# An antibody Fv against a D-isomer specific 2-hydroxyacid dehydrogenase catalytic domain-containing protein

Target sequence: MAFKALFLAHAPDADYEKHKSIIDTGKYRLLTVVVKSQDEAIKVSKSIYEKEKIDAIILCPGFTHSDVAEIFQVLKGKVSVNVARGDGPSNKISQAVIQKEFFNK

Starting Fv, each chain numbered sequentially: VH: EVQLVESGGGLVQPGGSLRLSCAASGFFLKFYSIHWVRQAPGKGLEWVASINSEDGSTSYADSVKGRFTISADTSKNTAYLQMNSLRAEDTAVYYCAREERYSGWGPSSILYWGQGTLVTVSS VL: DIQMTQSPSSLSASVGDRVTITCRASQSIYNALAWYQQKPGKAPKLLIYSAIFLQSGVPSRFSGSRSGTDFTLTISSLQPEDFATYYCQQIYESTATFGQGTKVEIK

Structure prediction before any mutation:
């Protein structure tokens, strides 16, 4: 019996068939998948819920409030849906890298 | 899985009215923006109107302002385009289309399109 | 409204050729531009989103680039199935205008 969680992140060059991993301690089974878009996030969430019966989803800060609400509704309230937030004092560090690497700024 | 099906096109005389429907399936309309895009025979794509189903905000091309009204009924998962005072230049295939959100850090794009419904305005 | 000026209006090329199509925005739209392919009798298909990123399922011979308000779609080695009309679209403001289109014909 393990706690099972799915972490979803965004990258514009993601391929969710390739860019995935599993870390399993026996008590904690953590699946990680990188997606391009909300459409892919929904597909992956539904597929992994069916296959793994995950208990929780953890979403990266790139998911909007509407994105989060939709994922919760699609999974019919059967999976805990959680969002990693950016903290104001340090968020400028990651945003600078995201702007540079994802958007050529 | 995501599908958009347009209906309500047909032949109408100048000055007439038509209401187009866009039946959505495979997603909840209330989380998305819907666009109407038209294409006159042998011509390019022309953006017509959009609605954000979440907050109800709308936008229109200048060519249709005051004549067309976009709306959404989230309980029926359907968007509509009410077209009044139709003109010959409104003759086109009308597509409904849905935005896709790639991430909150970047812009949306239209990813899903219906097959279109033909509107012909002639005497 | 933001105007999108697309060029050329048409071109002919041979299989294997490198093809470029350009769009210029009338004002800054940052990276809020998409490229679409449309074949006769079909709805448009998204190729490039956010000016430079390839949509899933689109062949890697397609690429997008941006320099200020100038945007380019490139097909590195034209294939017979690339016969189509191509459109850019700005999505920066709610009035999401298209370019005029570029018809690509295969010799």
């Amino acid at each position: 019996m393990a706690f099972k969680a799915l972490f979803l992140a965004h990258a514009p060059d993601a391929d969710y068939e390739k860019h995935k991993s599993i870390i399993d301690t026996g008590k904690y089974r953590l699946l990680t998948v990188v997606v391009k878009s909300q459409d892919e996030a929904i597909k992956v969430s539904k597929s992994i819920y069916e296959k793994e019966k995950i208990d929780a989803i953890i979403l990266c800060p790139g998911f909007t409030h509407s994105d989060v609400a939709e994922i919760f509704q699609v999974l019919k309230g059967k999976v805990s849906v959680n969002v990693a937030r950016g903290d104001g004092p340090s968020n400028k560090i990651s945003q600078a890298v995201i702007q540079k690497e994802f958007f050529n700024k | 899985e995501v599908q958009l099906v347009e209906s309500g096109g047909g032949l109408v005389q100048p000055g007439g009215s038509l209401r187009l429907s866009c039946a959505a399936s495979g997603f909840f309309l209330k989380f998305y923006s819907i666009h109407w895009v038209r294409q006159a025979p042998g011509k390019g794509l022309e953006w017509v109107a959009s609605i954000n189903s979440e907050d109800g905000s709308t936008s229109y091309a200048d060519s249709v302002k005051g004549r067309f009204t976009i709306s959404a009924d989230t309980s029926k998962n359907t968007a509509y385009l009410q077209m009044n005072s139709l003109r010959a230049e409104d003759t086109a295939v009308y597509y409904c289309a849905r935005e896709e959100r790639y991430s909150g850090w970047g812009p949306s794009s239209i990813l899903y399109w219906g097959q279109g419904t033909l509107v012909t305005v002639s005497s | 409204d933001i105007q999108m000026t697309q060029s050329p209006s048409s071109l002919s090329a041979s299989v294997g050729d490198r093809v470029t199509i350009t769009c210029r925005a009338s004002q800054s739209i940052y990276n809020a531009l998409a490229w679409y392919q449309q074949k006769p009798g079909k709805a448009p298909k998204l190729l490039i989103y956010s000016a430079i990123f390839l949509q899933s399922g689109v062949p890697s011979r397609f690429s997008g680039s941006r320099s200020g308000t100038d945007f380019t779609l490139t097909i590195s080695s034209l294939q017979p199935e690339d016969f189509a009309t191509y459109y850019c679209q700005q999505i920066y403001e709610s009035t999401a205008t298209f370019g005029q289109g570029t018809k690509v014909e295969i010799k």

All structures and binding outcomes here come from computation, not experiment.

## CDR-H3 and the light-chain flank

Round 1 pairs heavy-chain S103→D with light-chain Y49→Q, and predicted binding is much weaker. In the incumbent, S103 rests against target H10 and Y49 hydrogen-bonds to the backbone of target P12. The variant cannot be placed reliably, so its contacts are unknown.

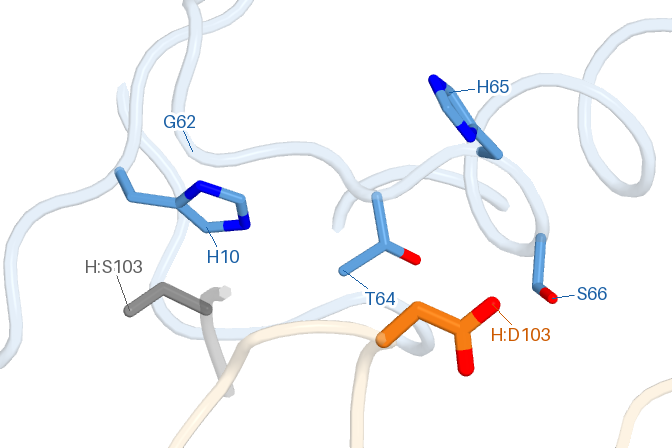
Heavy-chain S103→D overlaid on the earlier complex near target H10 and G62, with the old side chain gray, the new one orange and target residues blue. Each close-up shows one of several predicted models, with close polar atoms joined by dashes; the discussion ignores those that don't recur across predictions.

Round 2 makes light-chain Y49→R, I52→T and L54→I, and computed binding drops sharply, leaving no dependable model. I52 only grazes target F102, and L54 bonds to target K36 through its backbone. Replacing Y49 is the common thread with round 1, though neither round isolates it.

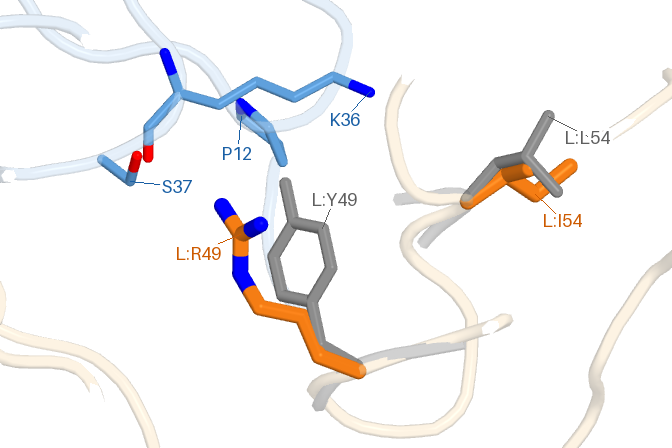
Light-chain Y49→R and L54→I overlaid on the earlier complex near target P12 and K36.

With heavy-chain F31→L and light-chain I52→V in round 3, predicted affinity is lower. The F31 ring lies across target A69, E70 and Q73. Leucine may cover that helical surface less well, but the variant's placement is uncertain.

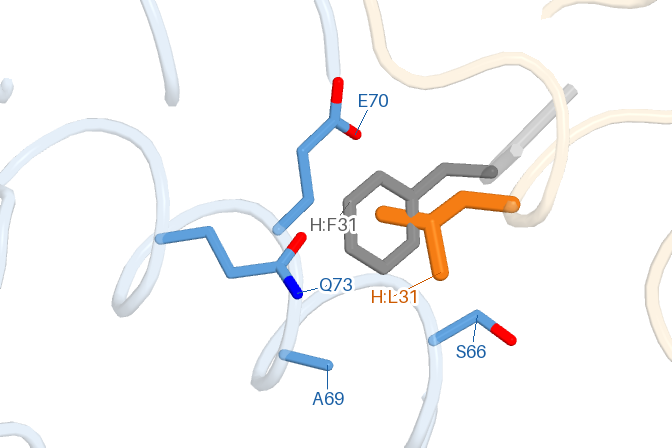
Heavy-chain F31→L beside target A69, E70 and Q73.

Round 4 tries heavy-chain G106→Y alone, and computed binding goes down steeply. The glycine just brushes target F103. A large ring could crowd the site or bend CDR-H3, though there is no trustworthy structure to check.

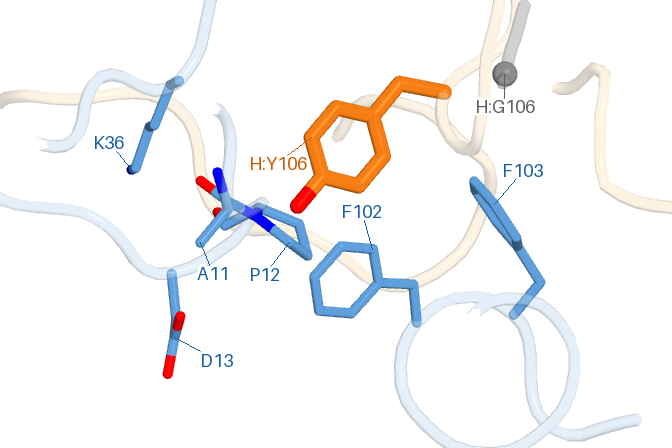
Heavy-chain G106→Y overlaid on the earlier complex near target P12, F102 and F103.

## CDR-H1 and its neighboring loops

Round 5 combines heavy-chain F28→L and F31→Y with light-chain Y49→R, and predicted binding is far weaker. The edits alter the rings lying on the target's A69–V74 stretch and again replace the tyrosine at target P12. With no settled binding mode, their effects cannot be separated.

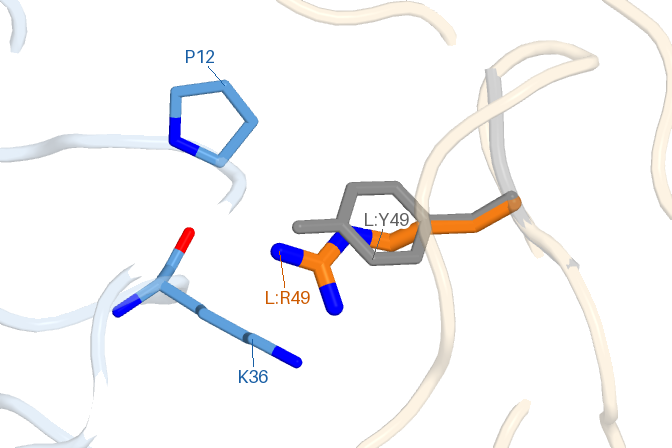
Light-chain Y49→R overlaid on the earlier complex near target P12 and K36.

Heavy-chain Y32→S and S103→T join light-chain L54→Y in round 6, and predicted affinity is much lower. Y32 leans on target E70 and hydrogen-bonds to it, a reach serine probably lacks. The positions facing target H10 and K36 change too, and the new contacts are unresolved.

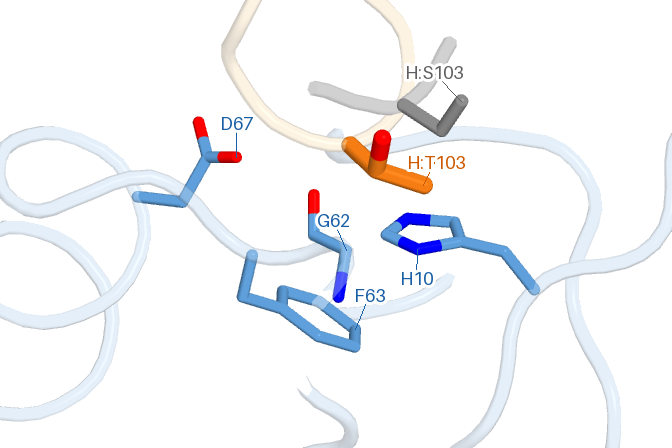
Heavy-chain S103→T overlaid on the earlier complex near target H10, G62 and D67.

In round 7, heavy-chain Y102→R makes predicted binding stronger. The tyrosine sat against target S37, with its backbone bonded to target H10. The arginine instead hydrogen-bonds to the backbone of target K36, while heavy-chain S103 trades packing on H10 for a bond to target D67. Added positive charge may also suit this acid-rich face. R102 enters the incumbent.

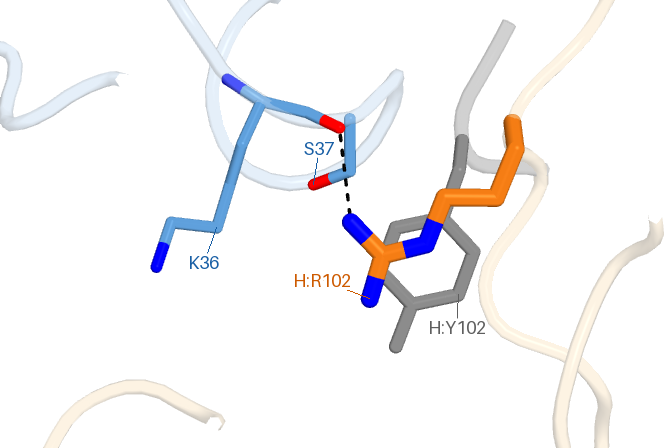
Heavy-chain Y102→R beside target K36 and S37.

Round 8 brings heavy-chain K30→G, G106→Y and S109→G, and computed binding falls a long way. K30 hydrogen-bonds to target Q73, which a glycine cannot do by side chain, while S109 has no lasting target contact. As in round 4, a design with Y106 yields no reliable complex.

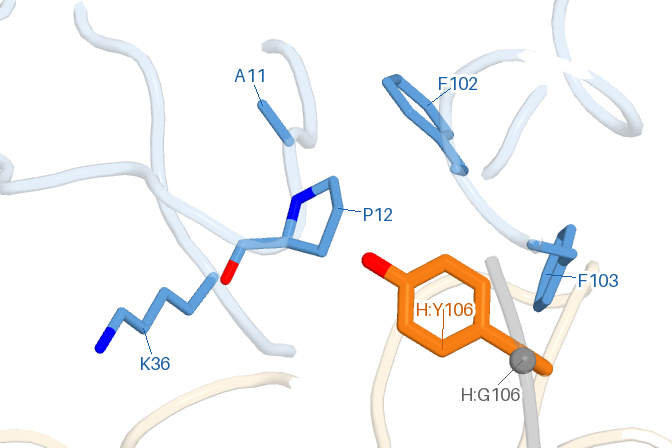
Heavy-chain G106→Y beside target P12, F102 and F103.

Round 9 joins heavy-chain Y32→R and G106→Y with light-chain Q55→D, and computed binding goes up. Where Y32 bonded to target E70, R32 forms salt bridges with both target D39 and E70. Y106 now nestles against target P12, F102 and F103, and D55, like Q55, only skims target K36. Charge pairing and hydrophobic packing are both plausible contributors, although the contacts do not reveal why Y106 fits in this company. All three edits carry forward.

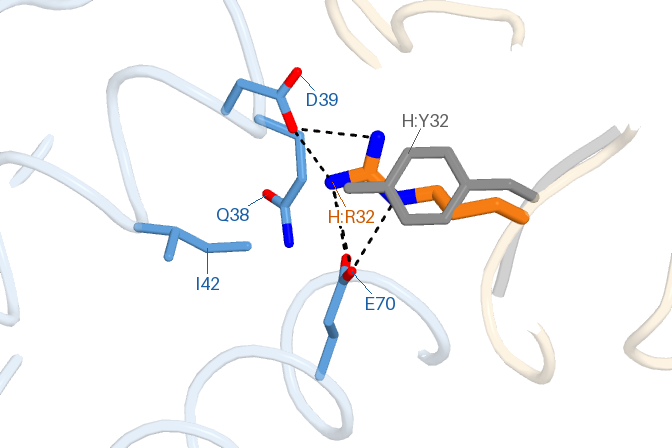
Heavy-chain Y32→R beside target D39 and E70.

## The rim at target Q73

Round 10 makes heavy-chain K30→G on its own, and predicted affinity is lower. The hydrogen bond to target Q73 disappears, and heavy-chain F28 comes away from target Q73 and V74. The lysine seems to help hold this edge of CDR-H1 in place.

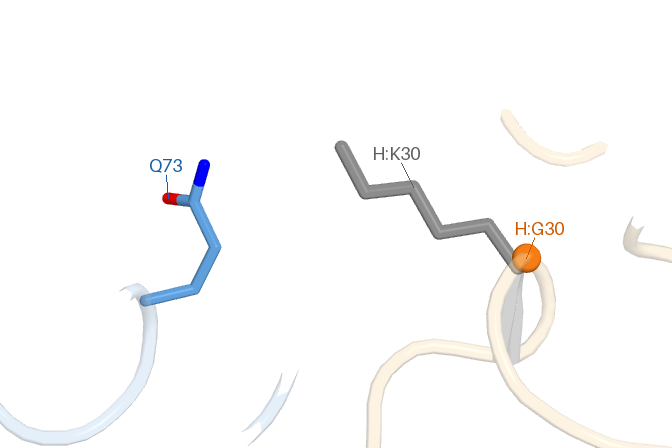
Heavy-chain K30→G beside target Q73.

In round 11, heavy-chain F28→L and K30→G with light-chain F53→Y leave predicted binding about the same. G30 again loses target Q73, and L28 touches Q73 but no longer target V74. Y53 keeps the ring's contact with target P12 and D13, and also packs against target F102 and bonds to its backbone. That gain may offset the heavy-chain losses. The incumbent stays.

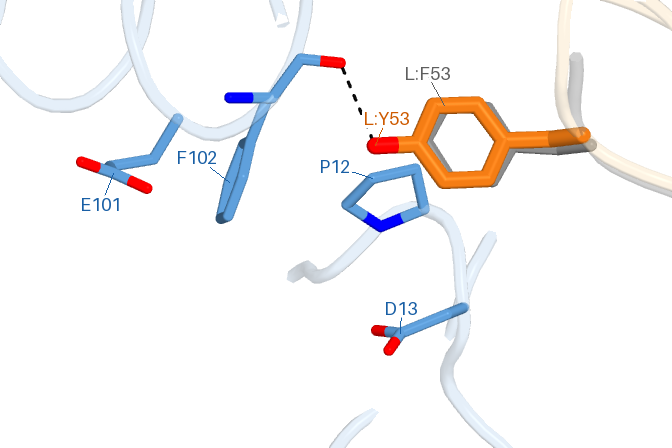
Light-chain F53→Y beside target P12, D13 and F102.

Computed binding goes down with heavy-chain K30→G and S109→G in round 12. Neither serine nor glycine at 109 holds on to the target. The bond to target Q73 and the packing of heavy-chain F28 are lost as in round 10, so K30→G is the likelier cause.

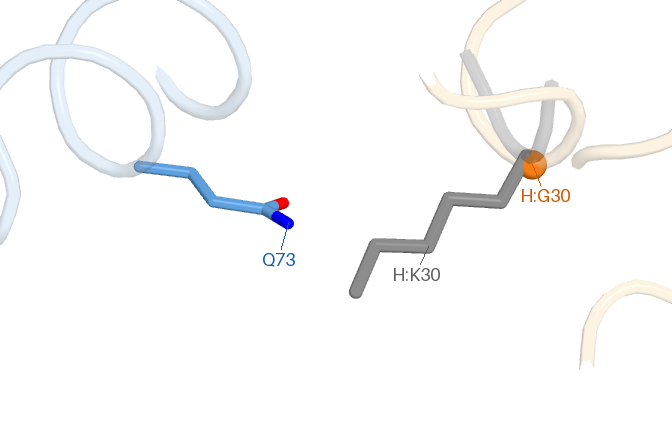
Heavy-chain K30→G beside target Q73.

## The acidic and aromatic patches

Round 13 makes heavy-chain R32→H and S103→L with light-chain D55→R, and predicted binding is weaker. H32 hydrogen-bonds to target E70, but the salt bridges to D39 and E70 are gone. L103 touches target H10, S37, Q38 and F63, yet gives up serine's bond to the target G62 backbone. R55 remains peripheral. The extra packing apparently does not repay the lost polar contacts.

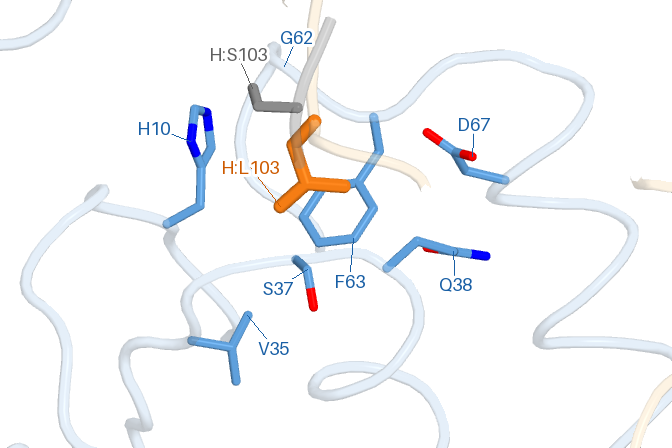
Heavy-chain S103→L beside target H10, S37, Q38, G62 and F63.

With heavy-chain F31→L and R32→I and light-chain F53→P, round 14 has far lower predicted affinity. Isoleucine cannot pair with target D39 and E70, and the rings on target A69 and P12 are both removed. Any of these could matter, and no credible complex emerges.

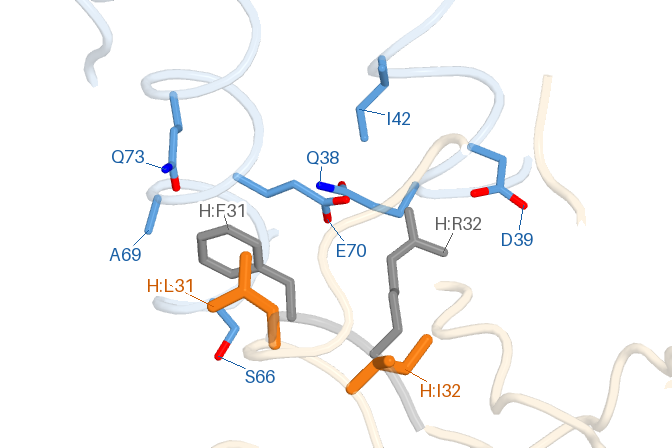
Heavy-chain F31→L and R32→I beside target D39, A69, E70 and Q73.

Round 15 pairs light-chain I29→N and F53→Y, and computed binding goes up. I29 had no stable target contact, and N29 only brushes target K105. Y53 still covers target P12 and D13, reaches target F103 and bonds to the F102 backbone. That bond also appeared in round 11, suggesting the hydroxyl is useful, though it is never tested alone. Both edits join the incumbent.

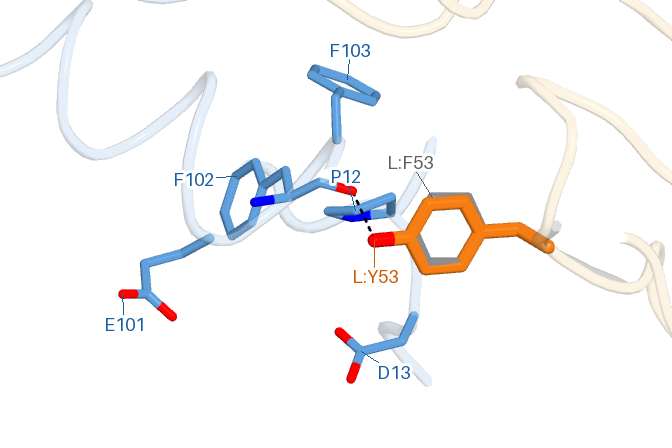
Light-chain F53→Y beside target P12, D13, F102 and F103.

Round 16 combines heavy-chain F31→T with light-chain N31→Y and Y53→F, and predicted binding is much weaker, with no reliable placement. Threonine removes the ring from target A69, E70 and Q73, while tyrosine adds bulk where N31 meets target F103. Earlier incumbents bound in the models with F53, so the other edits are more suspect.

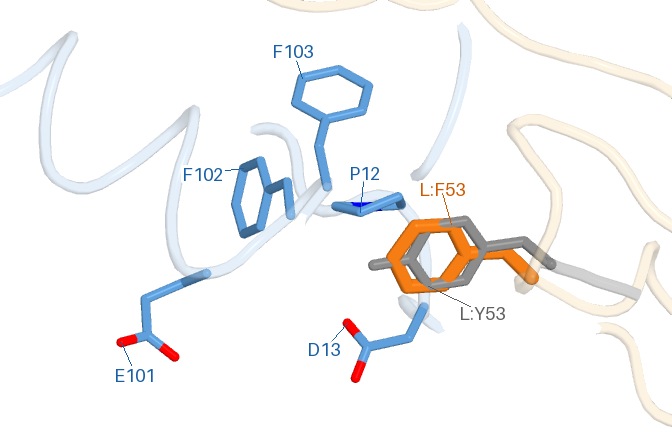
Light-chain Y53→F beside target P12, D13, F102 and F103.

## The base of CDR-H3

Round 17 tries heavy-chain E100→H, and predicted affinity is lower. E100 bonds to target S37 but sits near the like-charged target D39. Histidine removes that repulsion and bonds to both, so the local contacts do not explain the result. Further along the loop, heavy-chain R102 loses its backbone bond to target H10 and W105 leaves target Q95, hinting at an unfavorable shift.

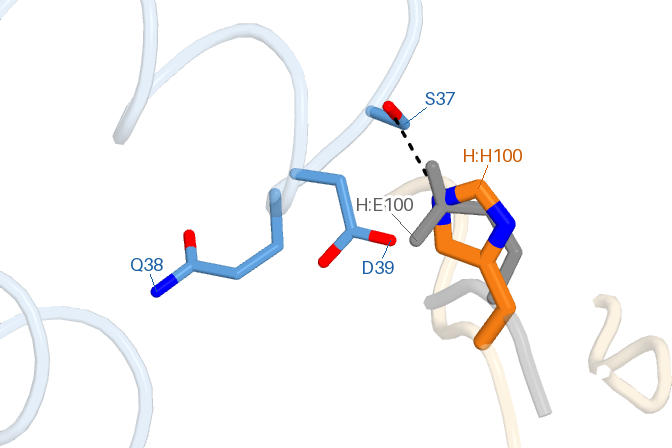
Heavy-chain E100→H beside target S37, Q38 and D39.

## What the target wants

The best design is the incumbent from round 15, with heavy-chain Y32→R, Y102→R and G106→Y and light-chain I29→N, F53→Y and Q55→D. Its predicted binding is far stronger than at the start, and its modelled interface carries moderate confidence.

Final Fv: VH: EVQLVESGGGLVQPGGSLRLSCAASGFFLKFRSIHWVRQAPGKGLEWVASINSEDGSTSYADSVKGRFTISADTSKNTAYLQMNSLRAEDTAVYYCAREERRSGWYPSSILYWGQGTLVTVSS VL: DIQMTQSPSSLSASVGDRVTITCRASQSNYNALAWYQQKPGKAPKLLIYSAIYLDSGVPSRFSGSRSGTDFTLTISSLQPEDFATYYCQQIYESTATFGQGTKVEIK

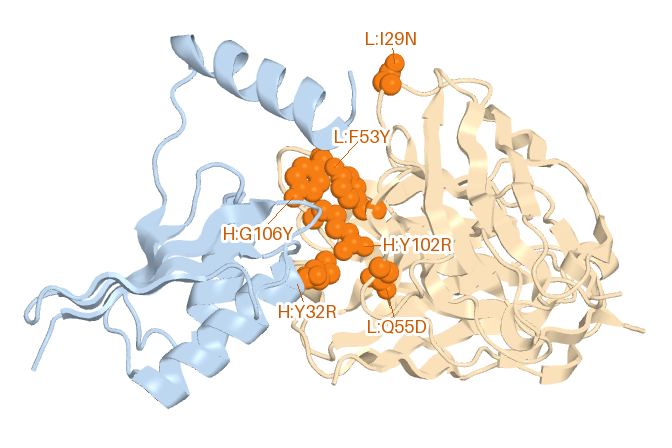
The whole final complex, with the target pale blue, the binder pale orange and side chains that differ from the start as orange spheres.

The predictions favor long, positive side chains facing target D39, D67 and E70, supplied by heavy-chain R32, R98 and R101. Arginine is also preferred to tyrosine at heavy-chain 102. Along the target's A69–V74 stretch, they favor heavy-chain F28 and F31, with K30 bonding to Q73.

Aromatic rings suit the nonpolar surfaces. Heavy-chain W105 lies on target P61 and I98, while heavy-chain Y106 and light-chain Y53 gather around target P12, F102 and F103. The tyrosines at light-chain 49 and 53 also hydrogen-bond to the target backbone, as do small heavy-chain S103 and G104 at G62.

The predictions argue against glycine at heavy-chain 30, histidine at heavy-chain 100, and adding Y106 without the edits that accompanied it in round 9. Every variant replacing heavy-chain F31, R32 or S103, or light-chain Y49, also has weaker computed binding, though each carries other edits too.